# Fitting a Helical Minibinder to a Moumouvirus Ankyrin Repeat Protein

An aspartate, sharing a helix with a histidine and two tyrosines, marked the chosen site on the target, an ankyrin repeat protein from Moumouvirus. The starting binder was a helical protein of 86 residues.

Target sequence: MEEYIITPQFLNEIFNNNDTNKFYKLIISKIDRCDFDNILTWCKKYDNTNFNNILFDAFNNKDILIGNNILNHCVKISYQKLIEFMIEHVLNSKQCLRLFHYCCDYGNIEPIKLLLKRGIDINHENCKIFDIACRNQNPEILKLLLDHGLHIDYNNDNIKSGITFIIRMKNIGIIKLFLSYGIDFSFLNKISQKERITREEEIINILQDHGVYMSKIYKLLF

Starting binder sequence: SLRMILLLLMLANGEKITEEDVKDAREEFKEEKREFREKMRNLKKEFDEEGDDEGYRHRAKRYRKDFKKLEKDFKKEIKILRKELQ

Backbone model:
């Protein structure tokens, strides 16, 4: 059973009194995950050098075990200083790949740039990250992936799923982005044999006439 | 559904559709709904193995929101197709 009742007042007292020993004992104790997430959120807001050093060193020394929930929360709250420290000093390659997935989930682009600079394999897990980024509908992340050698294989389920999702959501900006990188939508012709007659026009041709077609479809639907 | 998008483009070009086209679009959406349910089960299994319930909730919420939009759009599109069949 935990002996701490972790409230904003409790955290305020530790930080206002500069009680670094109590802070260290707190962060290495067995705390409920929700309470630890709150501590991280508070540490980011307080942004004190002494407490940052204690927290970051505790991760580096493995006094705190790094679970996926901690990675997810750090990305969710954009705790950039801790994320950068963990990428540089703490995380192994598997954890960096997991962090990369979370960054795509939340649209947190700055850690993605750092991970790409350090040579992370964006094609891992059969380019799963492409489908995740498409579902986030973030054109900057998609541009970064395309610029860093994402392997576009039209037989790859994650590639097909991501592109198909963007089209279904009618995201014109991302469709234009894909076209500017030479992405070929002709794989869509294999989805239905009944549609071959209407598929004389590639998706590119449909989008080049897009103002006309999408304008008509838009008026019909909206 | 990609079949639905193509049917709407056919109408925009003045091409005729049939009752069978509408039936096929409905069947395709039923299959997409089954595939979505399987995707959600696989997603939960994946995050359970990683011990990451918050990550699951975040991604699942997005996937459900997206599918609800696709379902709403499909219902509107079906109305358009049925009106054209008259």

All structures, and all judgments of whether binding rose or fell, were computed rather than measured. Each round mutated the parent sequence, meaning the best binder found up to that point.

## Round 1

The binder received three mutations: leucine 9 to methionine, phenylalanine 47 to tryptophan and arginine 59 to glutamine. Leu9, in helix 1, had rested against target Ile217, while Phe47, in helix 2, had no stable partner. Arg59, in helix 3, had formed a salt bridge with target Asp105 and lain against Ile132.

The model suggested that this mutant should bind less avidly than the parent sequence, and it was discarded. It could not be placed reliably on the target. Losing the salt bridge was one plausible cause, but the three effects could not be separated.

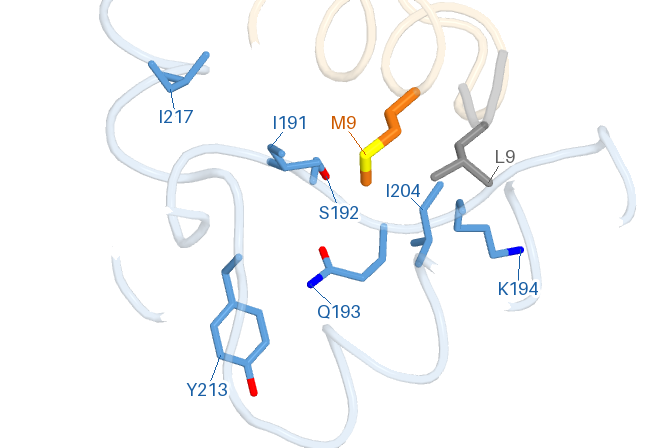
Leucine 9 to methionine near target Ile191, Tyr213 and Ile217, with the old side chain gray, the new one orange and target residues blue. Here and below, any dashes link polar atoms that lie close in one sampled model; some don't hold up in repeat predictions, and the text doesn't count them.

## Round 2

The mutation arginine 59 to histidine was made alone, at the binder's link to target Asp105 and Ile132.

Predicted binding trailed that of the parent sequence, so arginine stayed. Again no dependable binding geometry emerged. Histidine, shorter and mostly uncharged, was presumably a poor partner for the aspartate.

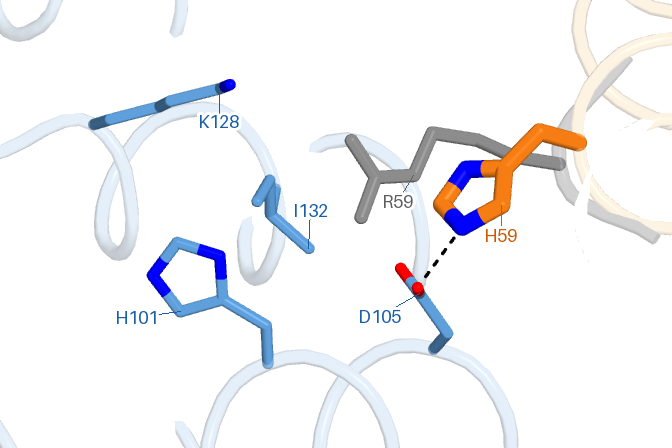
Arginine 59 to histidine beside target His101, Asp105, Lys128 and Ile132.

## Round 3

This round paired glutamate 50 to leucine with glutamate 77 to aspartate. Glu50, late in helix 2, had hydrogen bonds to target Asn68 and a salt bridge with Arg98. Glu77, in helix 3, had paired with target Lys170.

One would expect this variant to bind more tightly, and it became the parent sequence. Leu50 gave up the salt bridge but kept a backbone hydrogen bond to Asn68 and still lay against Arg98, whose hydrocarbon stem may suit a nonpolar neighbor. Asp77 retained Lys170, and binder Glu35 gained a salt bridge with target Arg168. Neither mutation could be credited alone.

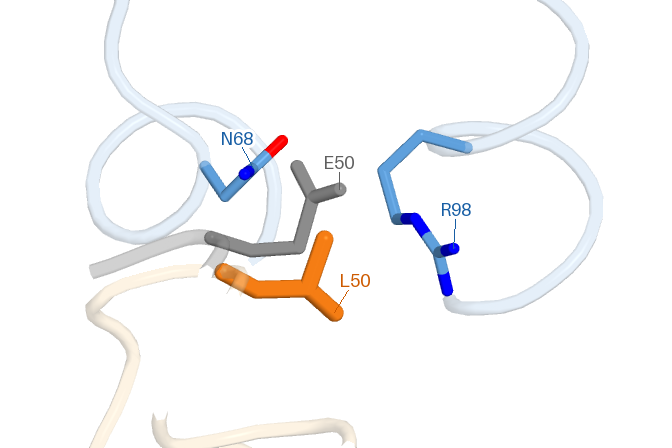
Glutamate 50 to leucine beside target Asn68 and Arg98.

## Round 4

The mutation leucine 70 to isoleucine altered a helix 3 residue nestled against target Arg168 and Met169.

Relative to the parent sequence, it weakened the predicted association and was dropped. Isoleucine touched the same two residues, so the contacts offered no explanation. Its branching close to the backbone may have fitted the helix or the surface less well.

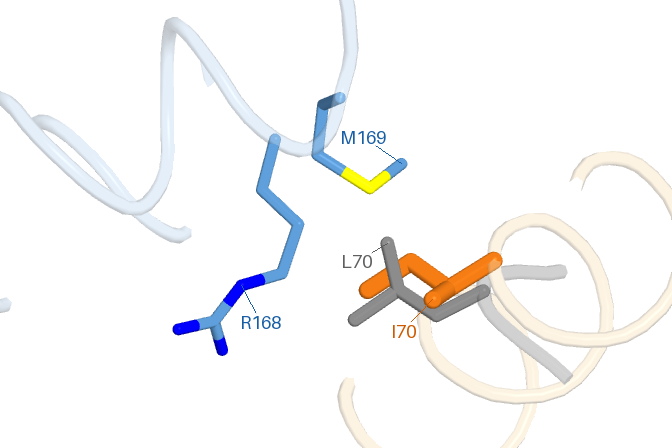
Leucine 70 to isoleucine beside target Arg168 and Met169.

## Round 5

Helix 3 received arginine 59 to tyrosine and tyrosine 63 to glutamine. Arg59 had paired with target Asp105, and Tyr63 had leaned on target Arg135.

By the calculation, these mutations probably left the binder holding far less tightly, and neither was kept. The complex had no trustworthy arrangement. Removing a positive charge and a neighboring aromatic contact together likely deprived the helix of its footing.

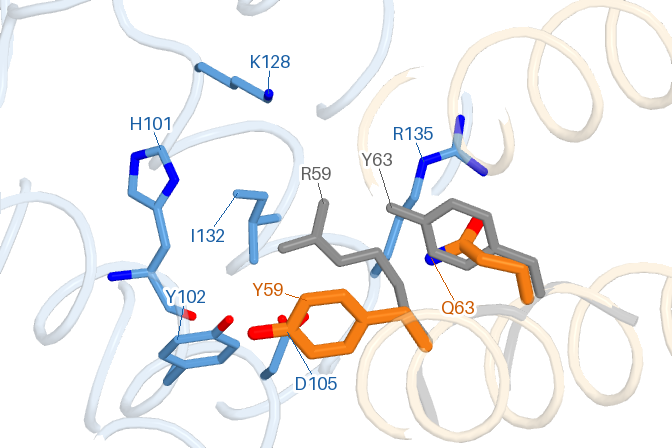
Arginine 59 to tyrosine and tyrosine 63 to glutamine, overlaid on the parent's pose near target Asp105, Ile132 and Arg135.

## Round 6

Here arginine 59 to histidine accompanied leucine 70 to glycine. The original residues had engaged target Asp105 and Ile132, and Arg168 and Met169, respectively.

The model indicated that this mutant should bind far less avidly, so the parent sequence stood. No reliable placement was found. The drop exceeded that for histidine alone, though from a different parent, plausibly because glycine removes side-chain packing and destabilizes helices.

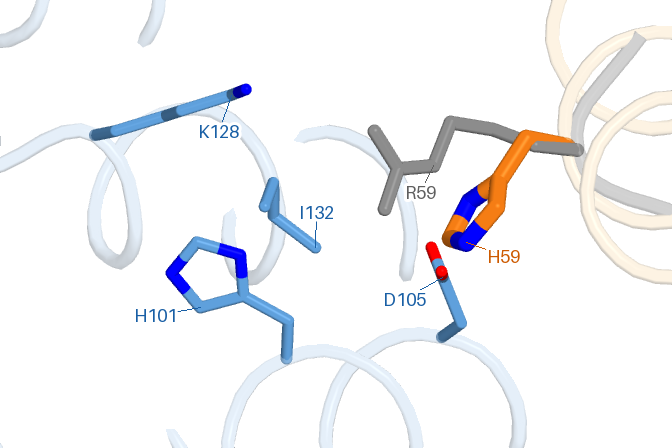
Arginine 59 to histidine, overlaid on the parent's pose near target His101, Asp105, Lys128 and Ile132.

## Round 7

The mutation phenylalanine 47 to methionine replaced a helix 2 ring that only grazed target Tyr102.

Computed binding fell short of the parent's, and phenylalanine remained. Met47 made no lasting target contact. So small a loss hardly explained the result; the ring may also have supported the binder's own fold.

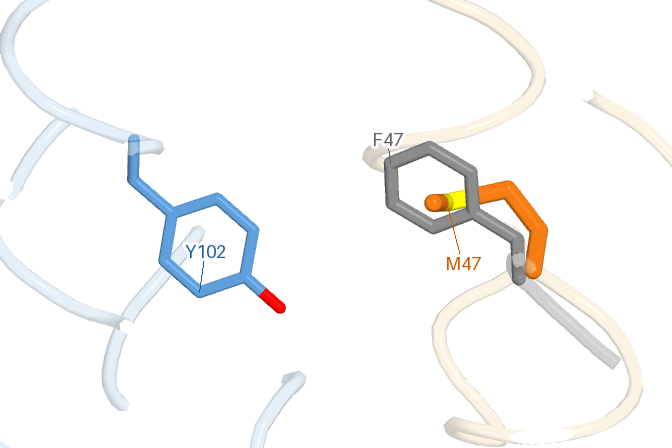
Phenylalanine 47 to methionine near target Tyr102.

## Round 8

Each helix received a mutation: asparagine 13 to arginine, lysine 39 to tyrosine and phenylalanine 67 to asparagine. Only Lys39 had engaged the target steadily, pairing with Asp131 while lying against the like-charged Arg135.

One would expect tighter binding from this variant, and all three mutations were carried forward. The binder shifted, Arg13 formed a salt bridge with target Glu202, and Tyr39 hydrogen-bonded to Asp131. Asn67 had no steady partner, and binder Glu35 lost its bridge to target Arg168. The new ion pair and relief of repulsion near Arg135 might both have helped, but neither was tested separately.

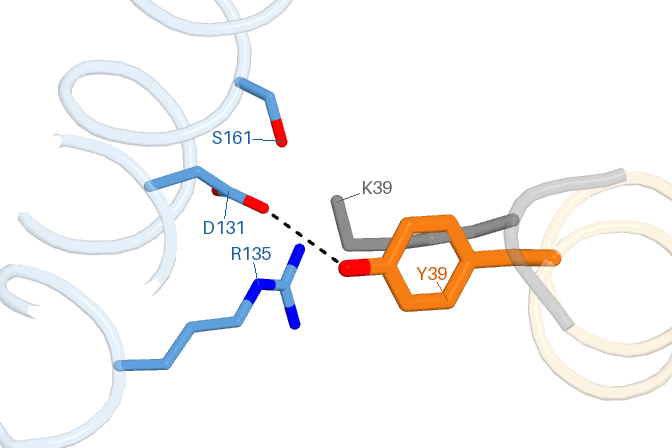
Lysine 39 to tyrosine beside target Asp131, Arg135 and Ser161.

## Round 9

The next mutations were glutamate 28 to aspartate and aspartate 66 to valine. Glu28, in helix 2, had no consistent target contact, whereas Asp66, in helix 3, had rested on target Phe165 and Met169.

Relative to the parent sequence, the pair greatly weakened the modelled association and was rejected. Val66 touched the same residues, Asp28 remained unengaged, and binder Arg13 traded its salt bridge for packing on target Ile206. Valine's nonpolar character might have seemed suitable here, but both replacements favor helices less than the originals, which may have mattered more.

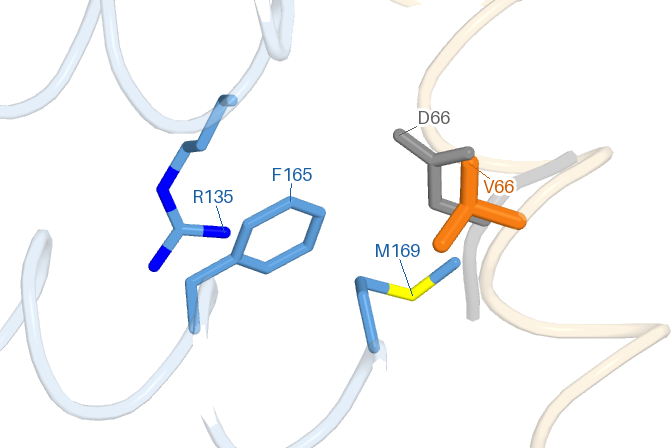
Aspartate 66 to valine beside target Arg135, Phe165 and Met169.

## Round 10

The mutation arginine 62 to lysine changed a helix 3 residue that by now had a salt bridge with target Asp105 and a hydrogen bond to its backbone.

According to the model, it probably left the binder attached more tightly, and it entered the parent sequence. Lys62 lay against target Asn136 instead, the binder repositioned, and its Glu32 gained packing on target Arg168. With binder Arg59 already serving Asp105, a slimmer side chain may have allowed better overall seating.

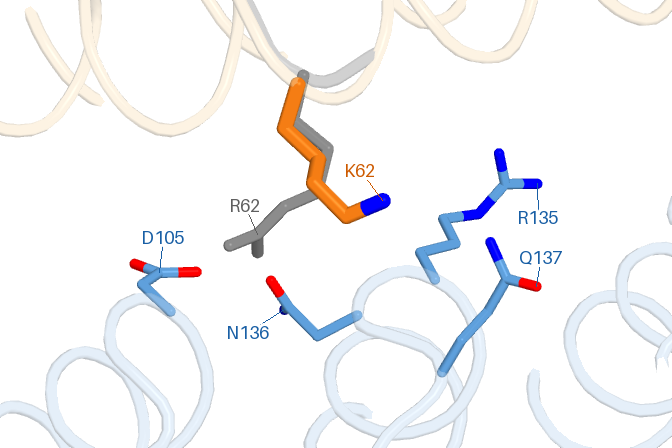
Arginine 62 to lysine beside target Asp105, Arg135, Asn136 and Gln137.

## Round 11

The mutation leucine 9 to alanine shortened a helix 1 side chain then touching target Ile206.

The prediction was that this mutant should bind more avidly, and it became the parent sequence. Ala9 had no stable target contact, so no new interaction explained the gain. A small, helix-favoring residue perhaps let helix 1 settle more comfortably.

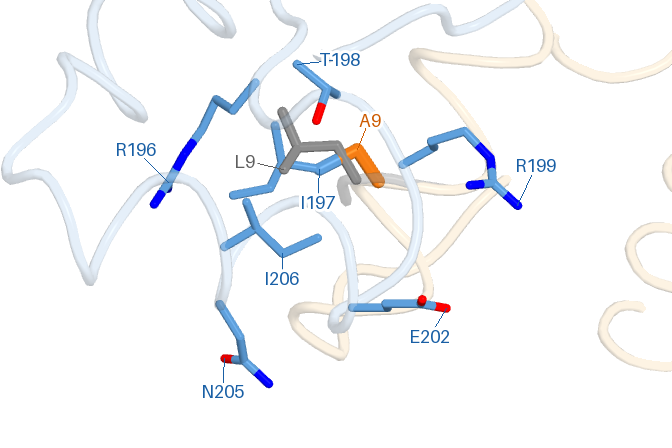
Leucine 9 to alanine near target Arg199, Glu202 and Ile206.

## Round 12

This round combined glutamate 35 to tyrosine, lysine 62 to isoleucine and leucine 70 to valine. Glu35, in helix 2, had brushed target Arg168; Lys62 had rested on Asn136, and Leu70 on Arg168 and Met169.

Predicted binding lagged far behind the parent's, and the variant was set aside. The binder shifted and Tyr35 hydrogen-bonded to target Ser161, but Ile62 and Val70 scarcely reached the surface. Binder Lys69 also lost target Met169. Two shorter, branched side chains likely loosened helix 3.

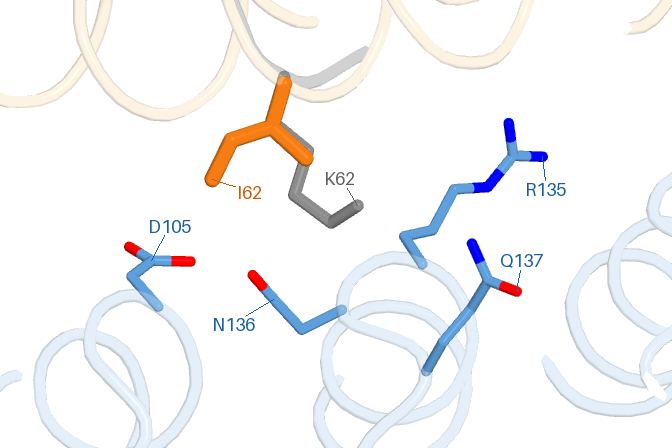
Lysine 62 to isoleucine beside target Asp105, Arg135, Asn136 and Gln137.

## Round 13

The mutation leucine 70 to valine was then made alone, at the contact with target Arg168 and Met169.

One would expect weaker binding than the parent's, so leucine stayed. Valine only skimmed both residues, and despite some contacts gained elsewhere, binder Lys69 again lost Met169. Together with round 4, this suggested that leucine's reach and shape both mattered. The milder decline implied that valine explained only part of round 12.

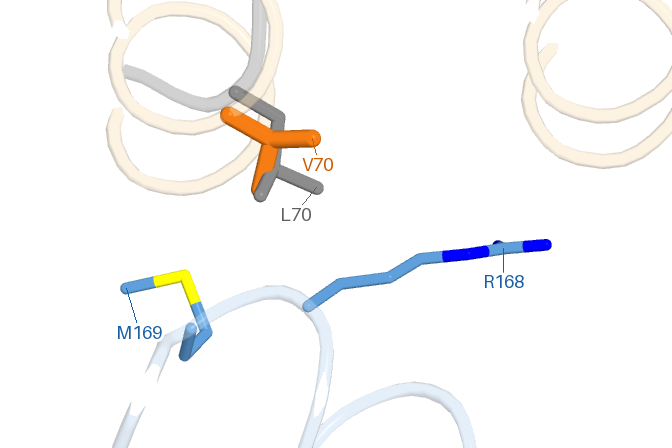
Leucine 70 to valine beside target Arg168 and Met169.

## Round 14

The binder received glutamate 32 to glutamine and aspartate 52 to tyrosine. Glu32, in helix 2, had a salt bridge with target Arg168. Asp52, in the loop before helix 3, had touched target Asn68 and hydrogen-bonded to Tyr102.

These mutations sharply weakened the computed association and were not retained. Gln32 replaced its salt bridge with a hydrogen bond. Tyr52 spread across target Asn68, Asn69, Asn72 and Tyr102, hydrogen-bonding to Asn72, but the binder moved and its Arg3, Leu50 and His58 lost contacts. The lost charges, the bulky ring or both could have been responsible.

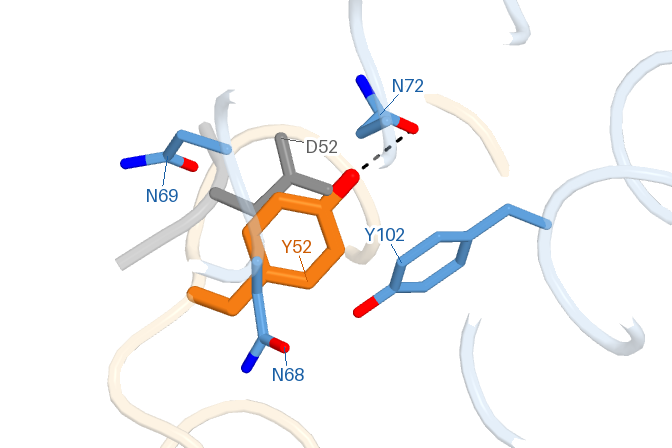
Aspartate 52 to tyrosine beside target Asn68, Asn69, Asn72 and Tyr102.

## Round 15

The mutation glutamate 28 to proline affected a helix 2 residue in marginal contact with target Ile191.

The model indicated that it probably left the binder holding much less tightly, and it was discarded. Pro28 had no steady partner. Proline lacks the backbone hydrogen a helix needs, so distortion seemed likelier than lost contact as the cause. Aspartate, present here in round 9, also suits helices less than glutamate.

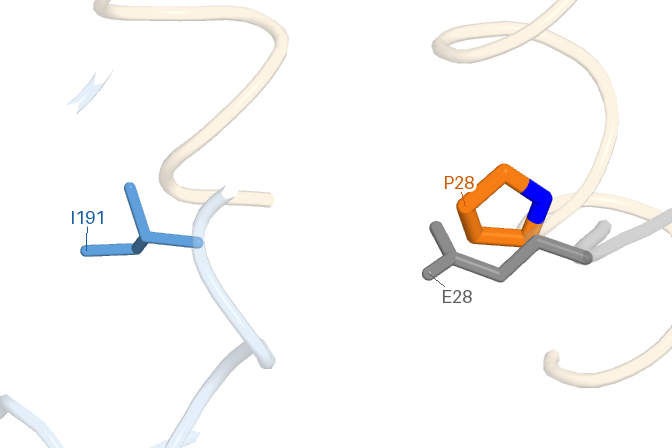
Glutamate 28 to proline near target Ile191.

## What the predictions favored

The best design came from round 11 and carried Ala9, Arg13, Tyr39, Leu50, Lys62, Asn67 and Asp77. It was predicted to bind far more strongly than the starting binder, with a confidently modelled interface.

Final binder sequence: SLRMILLLAMLARGEKITEEDVKDAREEFKEEKREFREYMRNLKKEFDELGDDEGYRHRAKKYRKDNKKLEKDFKKDIKILRKELQ

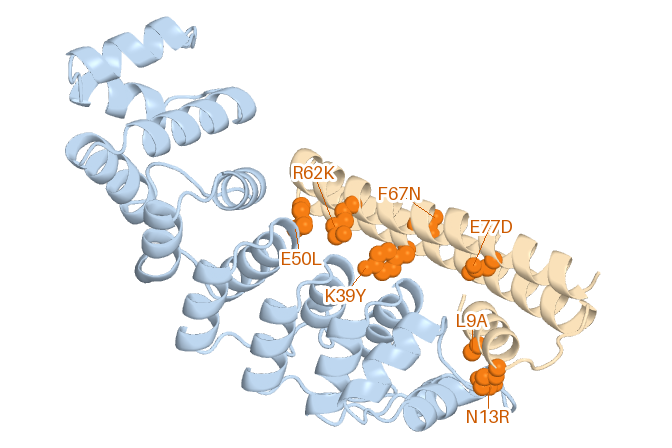
The final complex, with the target pale blue, the binder pale orange and side chains that differ from the start as orange spheres.

In helix 3, the predictions favored arginine at binder position 59 for target Asp105, leucine at 70 for Arg168 and Met169, and lysine at 62 beside Asn136. Binder His58, Tyr63, Asp66 and Lys69 completed that face.

Other preferences were less certain, since they came from combined mutations. These were an acid at binder position 32 for target Arg168, tyrosine at 39 for Asp131 and Arg135, leucine at 50 against Arg98, and a small hydrogen-bonding residue at 52 for Tyr102. In helix 1, a basic residue at 13 suited the target's nearby glutamates, finally pairing with Glu195, while alanine was preferred to leucine at 9.

The predictions argued against replacing binder Arg59 or Phe47, shortening or reshaping Leu70, and putting helix-disfavoring residues into the helices. Extra contacts were no guarantee of better predicted binding when they came at the cost of existing ones.